Client: What surface of the target does this binder cover?

Consultant: The target is a branched-chain-amino-acid transaminase from Planctomycetota, possibly just one domain of it. The binder covers a helical face and neighbouring loops, where hydrophobic side chains lie among polar ones. The structures and binding effects we discuss are computed predictions, not experimental findings.

Client: The target sequence is: MTVIISDYKQNPHEPTAGHKTINYFNRLLALQQAQLKQAGEALWFTTANHLAEGCISNVFLVHNEVLLTPPLATPVLPGIIRKLVLELAGQNGIKAEEKPLTIQDLLQASEVFLTNSIMEIMPVTRIEKHAVGNEKPGPTCQKMHDLYQSAVAAECQKEQEP

The starting design, a 67-residue minibinder, is: SRPIERISRVLRDLIETADPEFAAAARDLLEPLEKAVRDGELTQPDINFFAGAATLLRQASEERRRQ

Modelled complex:
């Protein structure tokens, strides 16, 4: 997936921060801009220049086999898939950290992926004109995808049992 | 295919259960989505856009009900 960087910034201190109605309009506009550029999402930074999230997605970076994601206090939406990725990483010996991230951290990442409930786990292979890794899904993203699919399959089987 | 099915489910649930303005917006998304699926004209950027629009609409509808 290709992503763009949104022209809009999140202000974590605005009175409307966390009010979904206003954020939804600006997020819809950013998503339309992504679509016009043949991209699948737009990444947002706060006015403090911290990486936050996509329009509907949380974002993960991989640095030296460590998963990095912006903390909830950035702010970011507390996505269900984001939470599950962190849990699966911890259960499988994959290091994960929630910490403030910058544009330099994003551009230096060997892998980038997005999470949301519709698309699940989506590798990012290009950010604007910048290639991520070798422009292919990386090994950490693939491992998280496999762990996620196994966890979902096990949960669906439980729901089908009487 | 699974993403398209999830998008359609979100939109149909909104049509059935949401306040009239959200249900109407959900129909306005579902009709073009279903047409694009029938015509085989759905690109990956289109799928991502419909996923985004459906998600944002559901979140807006849920926020309204909590208020």
């Amino acid at each position: 997936m290709t992503v763009i960087i949104s022209d809009y910034k999140q202000n974590p201190h605005e009175p409307t921060a966390g009010h979904k109605t206003i954020n939804y309009f600006n997020r819809l506009l950013a998503l339309q801009q992504a679509q016009l550029k043949q991209a699948g999402e737009a990444l947002w930074f706060t006015t403090a220049n911290h990486l936050a999230e996509g329009c509907i997605s949380n974002v993960f970076l991989v640095h030296n086999e460590v998963l990095l994601t912006p903390p909830l206090a950035t702010p970011v939406l507390p996505g269900i898939i984001r939470k599950l990725v962190l849990e699966l990483a911890g259960q499988n010996g994959i290091k994960a950290e929630e910490k403030p991230l910058t544009i330099q951290d994003l551009l230096q990442a060997s892998e980038v992926f997005l999470t949301n409930s519709i698309m699940e786990i989506m590798p990012v292979t290009r950010i604007e004109k910048h290639a991520v890794g070798n422009e292919k899904p990386g090994p950490t993203c693939q491992k998280m995808h496999d762990l996620y699919q196994s966890a979902v399959a096990a949960e669906c089987q439980k729901e089908q049992e009487p | 295919s699974r993403p398209i099915e999830r998008i359609s489910r979100v939109l149909r649930d909104l049509i059935e259960t949401a306040d009239p303005e959200f249900a109407a917006a959900a129909r306005d998304l579902l009709e073009p989505l279903e047409k694009a699926v029938r015509d085989g004209e759905l690109t990956q950027p289109d799928i991502n856009f419909f996923a985004g629009a459906a998600t944002l609409l559901r979140q807006a509808s849920e926020e309204r009900r909590r208020q």

How do they meet?

Consultant: The binder's third helix runs along target Y24, L28, L31, Q35 and I56, while its first and third helices both meet the loop carrying target I118 and M119. Each design changes the best binder so far, which we call the baseline.

Client: Take P to Y at position 3 with R to K at position 6. The proline rests on target M119; the arginine packs on target I118 and E120, hydrogen-bonding to the former's backbone and forming a salt bridge with the latter. Does this hurt binding?

Consultant: Yes, it is predicted to, and no reliable pose emerges. Lysine keeps the charge but may not reproduce arginine's hydrogen bonding, though the tyrosine could equally be responsible.

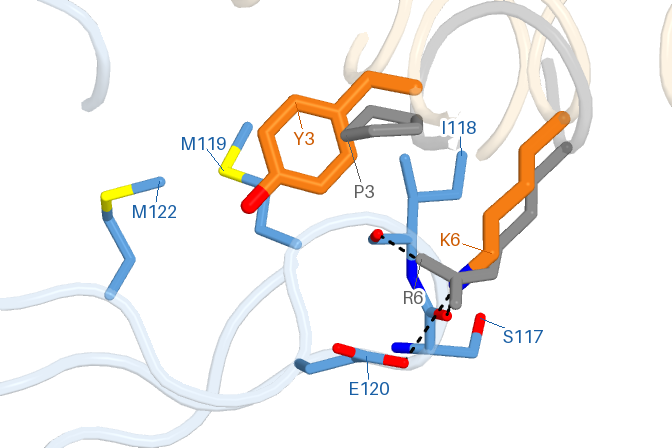
P to Y at position 3 and R to K at position 6 near target I118, M119 and E120, with old side chains gray, new ones orange and target residues blue. Dashes in these pictures mark polar contacts in a single prediction; the text goes by what most predictions agree on, which may be fewer bonds.

Client: With F to M at position 49, we replace a ring lying against target L28, L31, Q32 and Q35. Is this predicted to be the better binder?

Consultant: No, far worse, with no dependable placement. Flexible methionine probably cannot match the ring's broad, rigid contact with that helix.

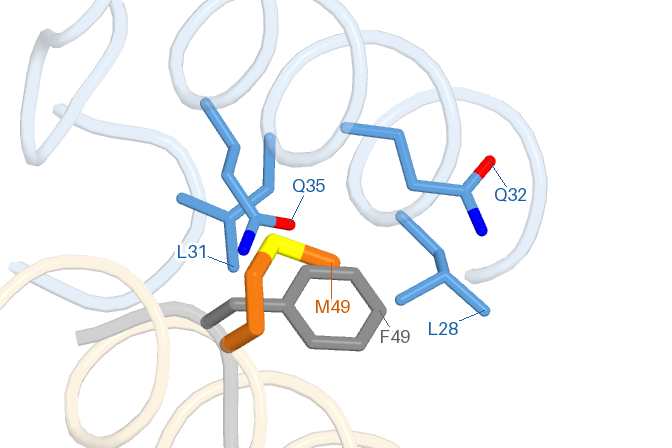
F to M at position 49, with target L28, L31, Q32 and Q35.

Client: Next come R to W at position 2, which grazes target Q149, and G to L at position 52, which grazes target L31 and I56. Will the binder engage more strongly?

Consultant: No, much less strongly in the prediction, and its position becomes uncertain. There may be no room for leucine at 52, but neither change is tested alone.

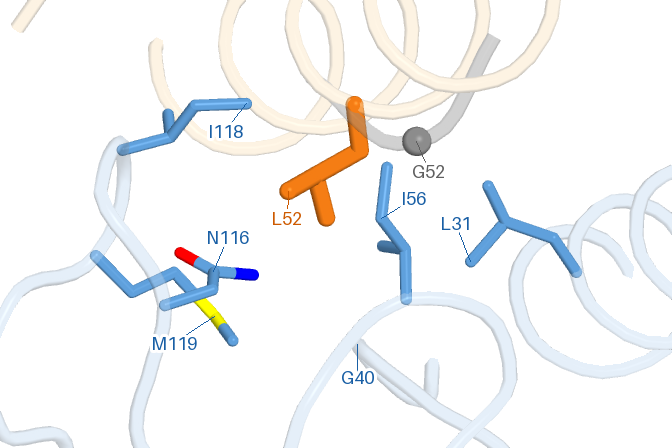
G to L at position 52, with target L31, G40, I56 and I118.

Client: How would R to E at position 6 with Q to F at position 44 affect the interaction? The arginine pairs with target E120, and the glutamine just brushes target M119.

Consultant: It is expected to weaken it greatly, leaving no trustworthy pose. Glutamate facing target E120 plausibly turns attraction into repulsion; the phenylalanine's share is unknown.

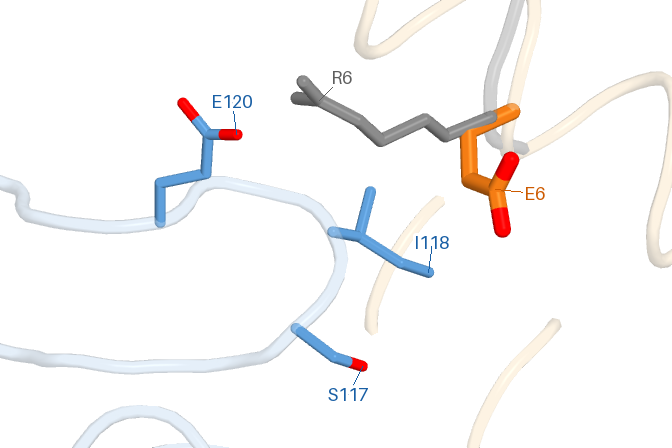
R to E at position 6, with target S117, I118 and E120.

Client: Consider N to I at position 48, which sits against target G40, and R to D at position 66, near the similarly charged target K20. Does this favour binding?

Consultant: The prediction disfavours it, and the binder has no settled placement. Removing a repulsion should help in principle, so branched isoleucine may fit poorly against target G40, but the two effects cannot be separated.

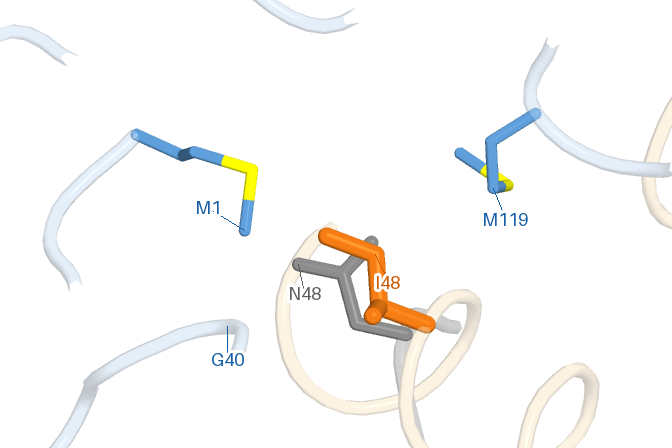
N to I at position 48, with target M1, G40 and M119.

Client: I need a binder at least as good as the baseline. Does P to D at position 45, where proline touches target Q38, clear that bar?

Consultant: No, it is predicted to fall short. Aspartate meets target M1, A39 and G40 and hydrogen-bonds to the backbone of target T2, but binder F49 loses target L28. Partly burying a charge may cost more than the new bond repays.

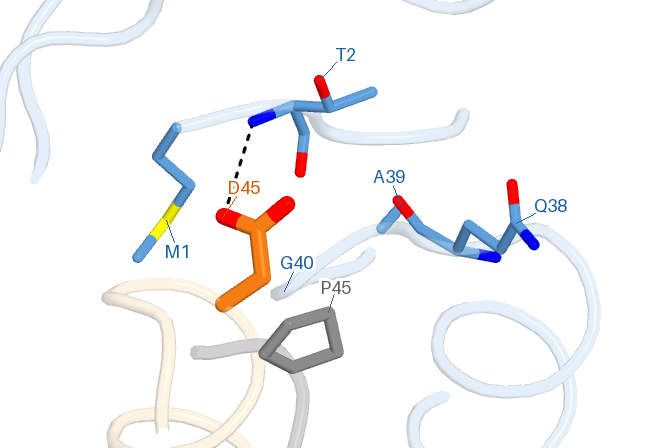
P to D at position 45, with target M1, T2, Q38, A39 and G40.

Client: Does R to Y at position 6, on its own, hurt binding? That arginine holds target I118 and E120.

Consultant: Yes, severely by prediction, with no credible pose. This isolates the arginine, and suggests that a neutral ring cannot replace its salt bridge and backbone hydrogen bond.

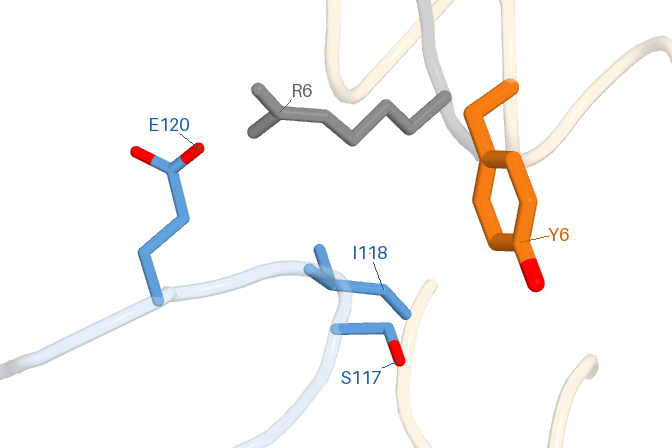
R to Y at position 6, with target S117, I118 and E120.

Client: What about P to V at position 45, again replacing the proline on target Q38? Is that the better binder?

Consultant: Yes, predicted better, so it becomes the baseline. Valine keeps target Q38 and adds Q35. A compact nonpolar side chain seems to suit the carbon portions of these glutamines, without aspartate's charge.

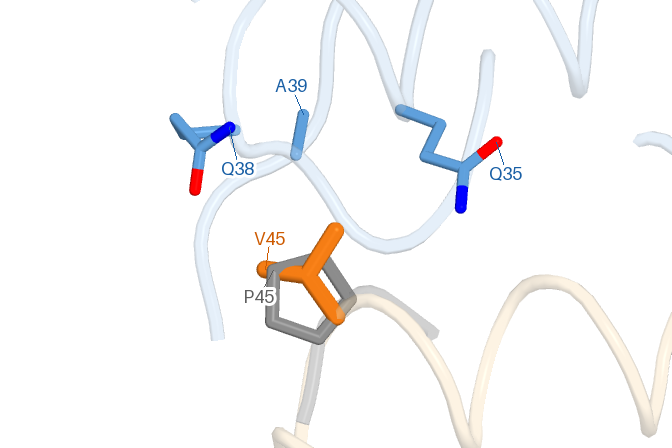
P to V at position 45, with target Q35, Q38 and A39.

Client: Will N to R at position 48, replacing the asparagine against target G40, let the binder engage more strongly?

Consultant: No, the modelled binding is far weaker and the pose unresolved. Together with the isoleucine design, this suggests a tight spot suited to a short polar residue.

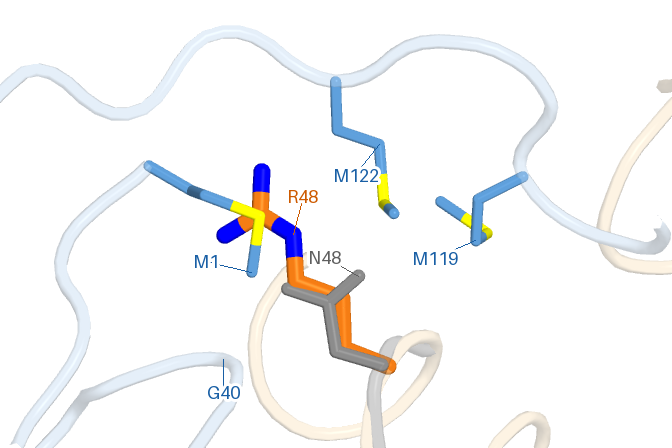
N to R at position 48, with target M1, G40 and M119.

Client: How would T to L at position 55 with Q to A at position 59 alter things? The threonine packs on target I56, and the glutamine now only skims target L77.

Consultant: They are predicted to strengthen the interaction, and both enter the baseline. Leucine keeps target I56 and adds N116 and I118, while alanine rests on target Y24. Leucine plausibly bridges two hydrophobic patches, though the gain belongs to the pair.

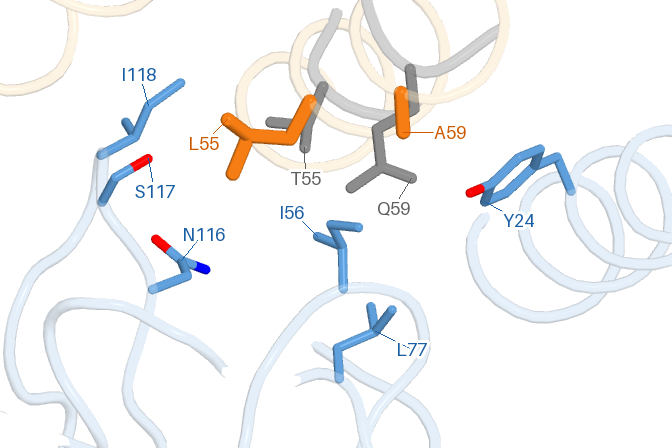
T to L at position 55 and Q to A at position 59, with target Y24, I56, N116 and I118.

Client: Does V to I at position 10, where valine hardly reaches target I118, favour binding or disfavour it?

Consultant: Disfavours it, the prediction says. Isoleucine does pack on target I118, and binder V45 gains target A39, but binder A51 loses target M119. The extra bulk may nudge the binder off that loop.

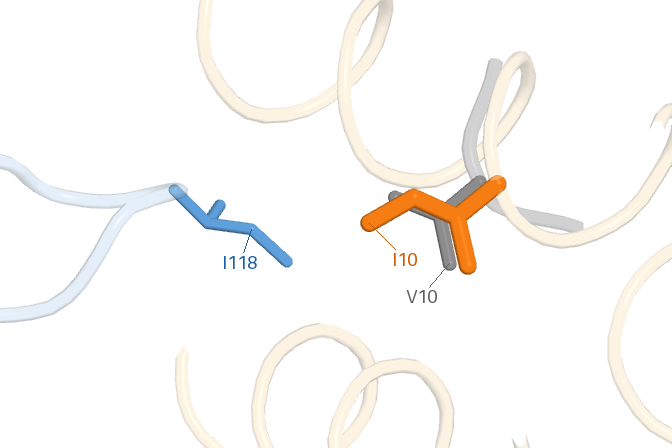
V to I at position 10, with target I118.

Client: In this baseline, binder I47 only brushes target M119. Does I to F at position 47 at least match the baseline?

Consultant: No, it falls far short in the prediction, with no clear placement. The ring is probably too bulky or rigid for the space beside target M119.

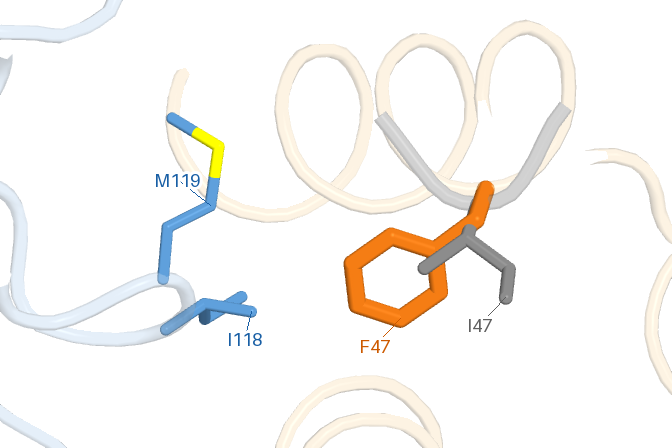
I to F at position 47, with target I118 and M119.

Client: Take R to S at position 58, which grazes target S117, and A to W at position 59, which rests on target Y24. Does this hurt binding?

Consultant: No, predicted binding is essentially unchanged, so the baseline stays. Serine makes no lasting contact, while tryptophan trades target Y24 for K20, I56 and L77. There seems to be room for a ring, and gains and losses may cancel.

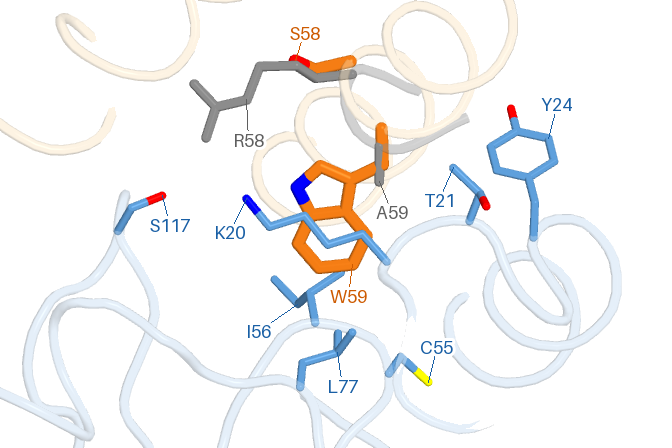
R to S at position 58 and A to W at position 59, with target K20, Y24, I56, L77 and S117.

Client: Is a design with I to K at position 7 and V to A at position 45 the better binder? The isoleucine packs on target I118, the valine on target Q35 and Q38.

Consultant: No, predicted far worse, without a reliable pose. Lysine brings charge to a hydrophobic contact and alanine offers less packing surface; either could be responsible.

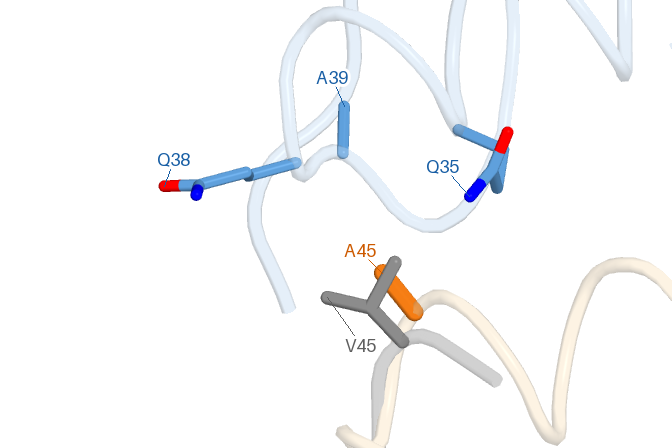
V to A at position 45, with target Q35, Q38 and A39.

Client: Will F to Q at position 49 with A to W at position 51 tighten the grip? The phenylalanine currently covers target L31, Q32 and Q35, the alanine target I118 and M119.

Consultant: No, the computed grip is much looser. Glutamine keeps those neighbours and hydrogen-bonds to the backbone of target L31, while tryptophan meets target I56 and I118. But the binder shifts: its R6 loses the backbone bond and its I7 leaves target I118. Tryptophan may wedge it away, though losing the phenylalanine could also account for the decline.

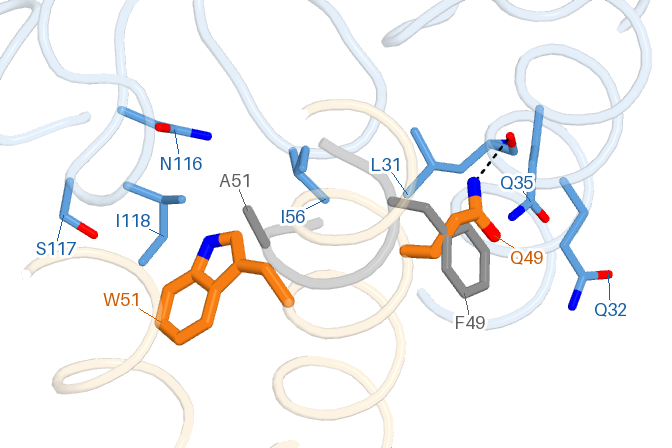
F to Q at position 49 and A to W at position 51, with target L31, Q32, Q35, I56 and I118.

Client: How would A to R at position 23 with I to L at position 47 affect the interaction? The alanine has no regular target contact, and the isoleucine brushes target M119.

Consultant: They are expected to strengthen it, and both join the baseline. Leucine now packs on target M119, while arginine stays clear of the target. Leucine's shape may fit where phenylalanine's does not, but an indirect contribution from arginine remains possible.

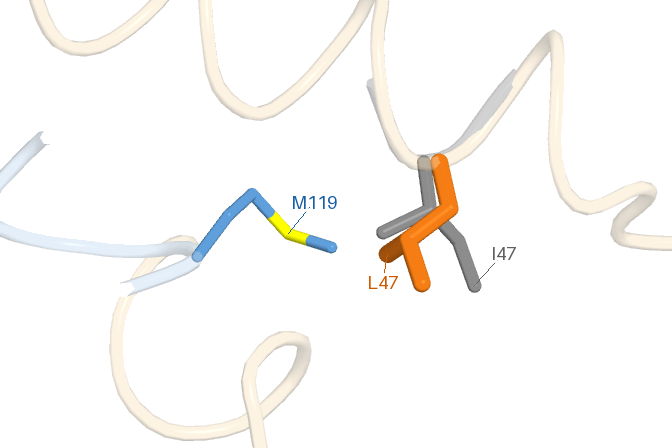
I to L at position 47, with target M119.

Client: Now A to P at position 51, against target I118 and M119, and R to K at position 58, which in this baseline forms a salt bridge with target E161. Is binding favoured?

Consultant: It is strongly disfavoured in the prediction. Proline hardly reaches target I118, lysine holds no steady contact, and the binder moves, pulling its P3 off target M119 and its R6 off target I118. Proline probably distorts the helix, and the lost salt bridge may add to that.

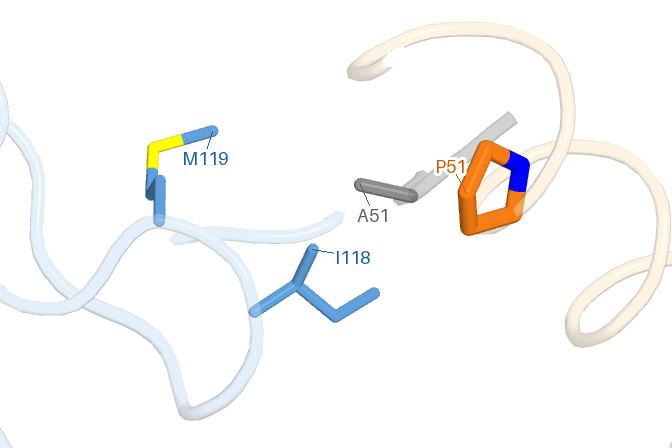
A to P at position 51, with target I118 and M119.

Client: Does A to S at position 54, where alanine lightly touches target I118, keep the design at least level with the baseline?

Consultant: No, it is predicted to fall well below. Serine has no stable target contact, and binder L47 and A51 both lose target M119. A hydroxyl may suit this nonpolar setting poorly or weaken the helix, though the contacts hardly explain so large an effect.

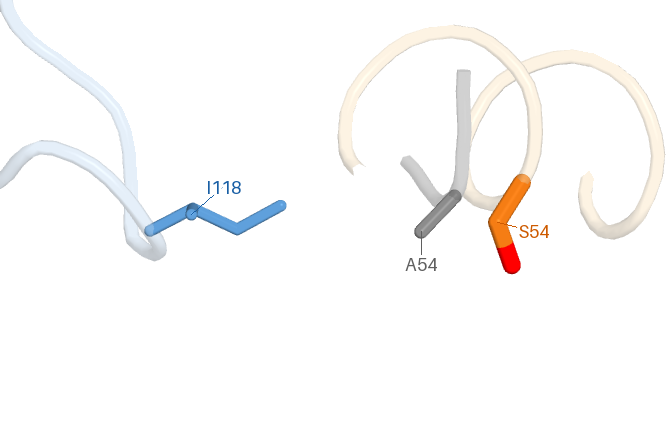
A to S at position 54, with target I118.

Client: Does P to R at position 3 with L to M at position 56 hurt binding? The proline rests on target M119, the leucine on target R27, L28 and I56.

Consultant: Yes, predicted binding weakens. Both keep their partners; arginine adds a hydrogen bond to the backbone of target M119, and methionine adds target Y24, L31 and C55. These contacts don't explain the decline, although two more flexible side chains may cost more to hold still.

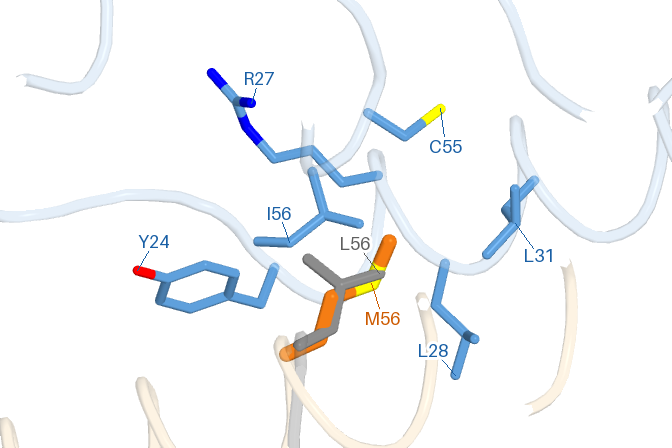
L to M at position 56, with target Y24, R27, L28, L31, C55 and I56.

Client: Which design is best overall?

Consultant: The one combining A to R at position 23, P to V at position 45, I to L at position 47, T to L at position 55 and Q to A at position 59. It is predicted to bind far better than the start, with a confidently modelled interface.

Its sequence is: SRPIERISRVLRDLIETADPEFRAAARDLLEPLEKAVRDGELTQVDLNFFAGAALLLRAASEERRRQ

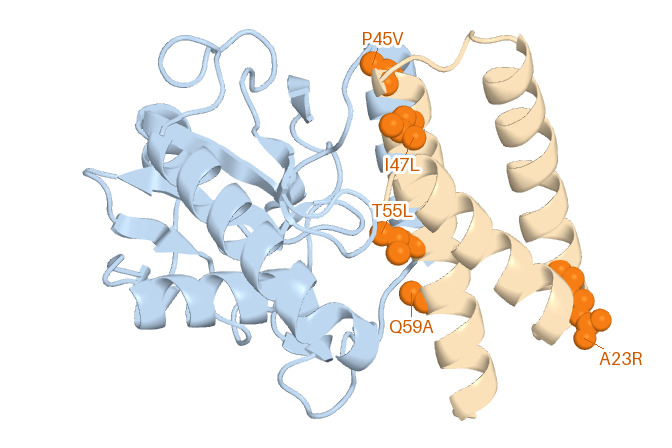
The final complex, with the target pale blue, the binder pale orange and side chains that differ from the start as orange spheres.

Client: So what does this target want from a binder?

Consultant: The predictions favour arginine at binder position 6, bonding to target E120 and the I118 backbone, and phenylalanine at 49, against target L28, L31, Q32 and Q35. Around these they favour moderate nonpolar side chains: valine at 45 on target Q35 and Q38 and, with evidence only from paired changes, leucine at 47 on target M119 and at 55 between target I56 and I118. The best design also keeps binder P3, I7 and L56 for packing, and D46 and R58 for polar bonds to target Q35 and E161.

They favour keeping binder N48 short and polar, and A51, G52 and A54 small, though 51 and 52 are never changed alone. Position 59 appears more tolerant. Avoid aspartate at 45, a ring at 47, extra bulk at 10, serine at 54 and probably proline within the third helix. Additional contacts do not guarantee better predicted binding, particularly when the hold on target I118 and M119 slips.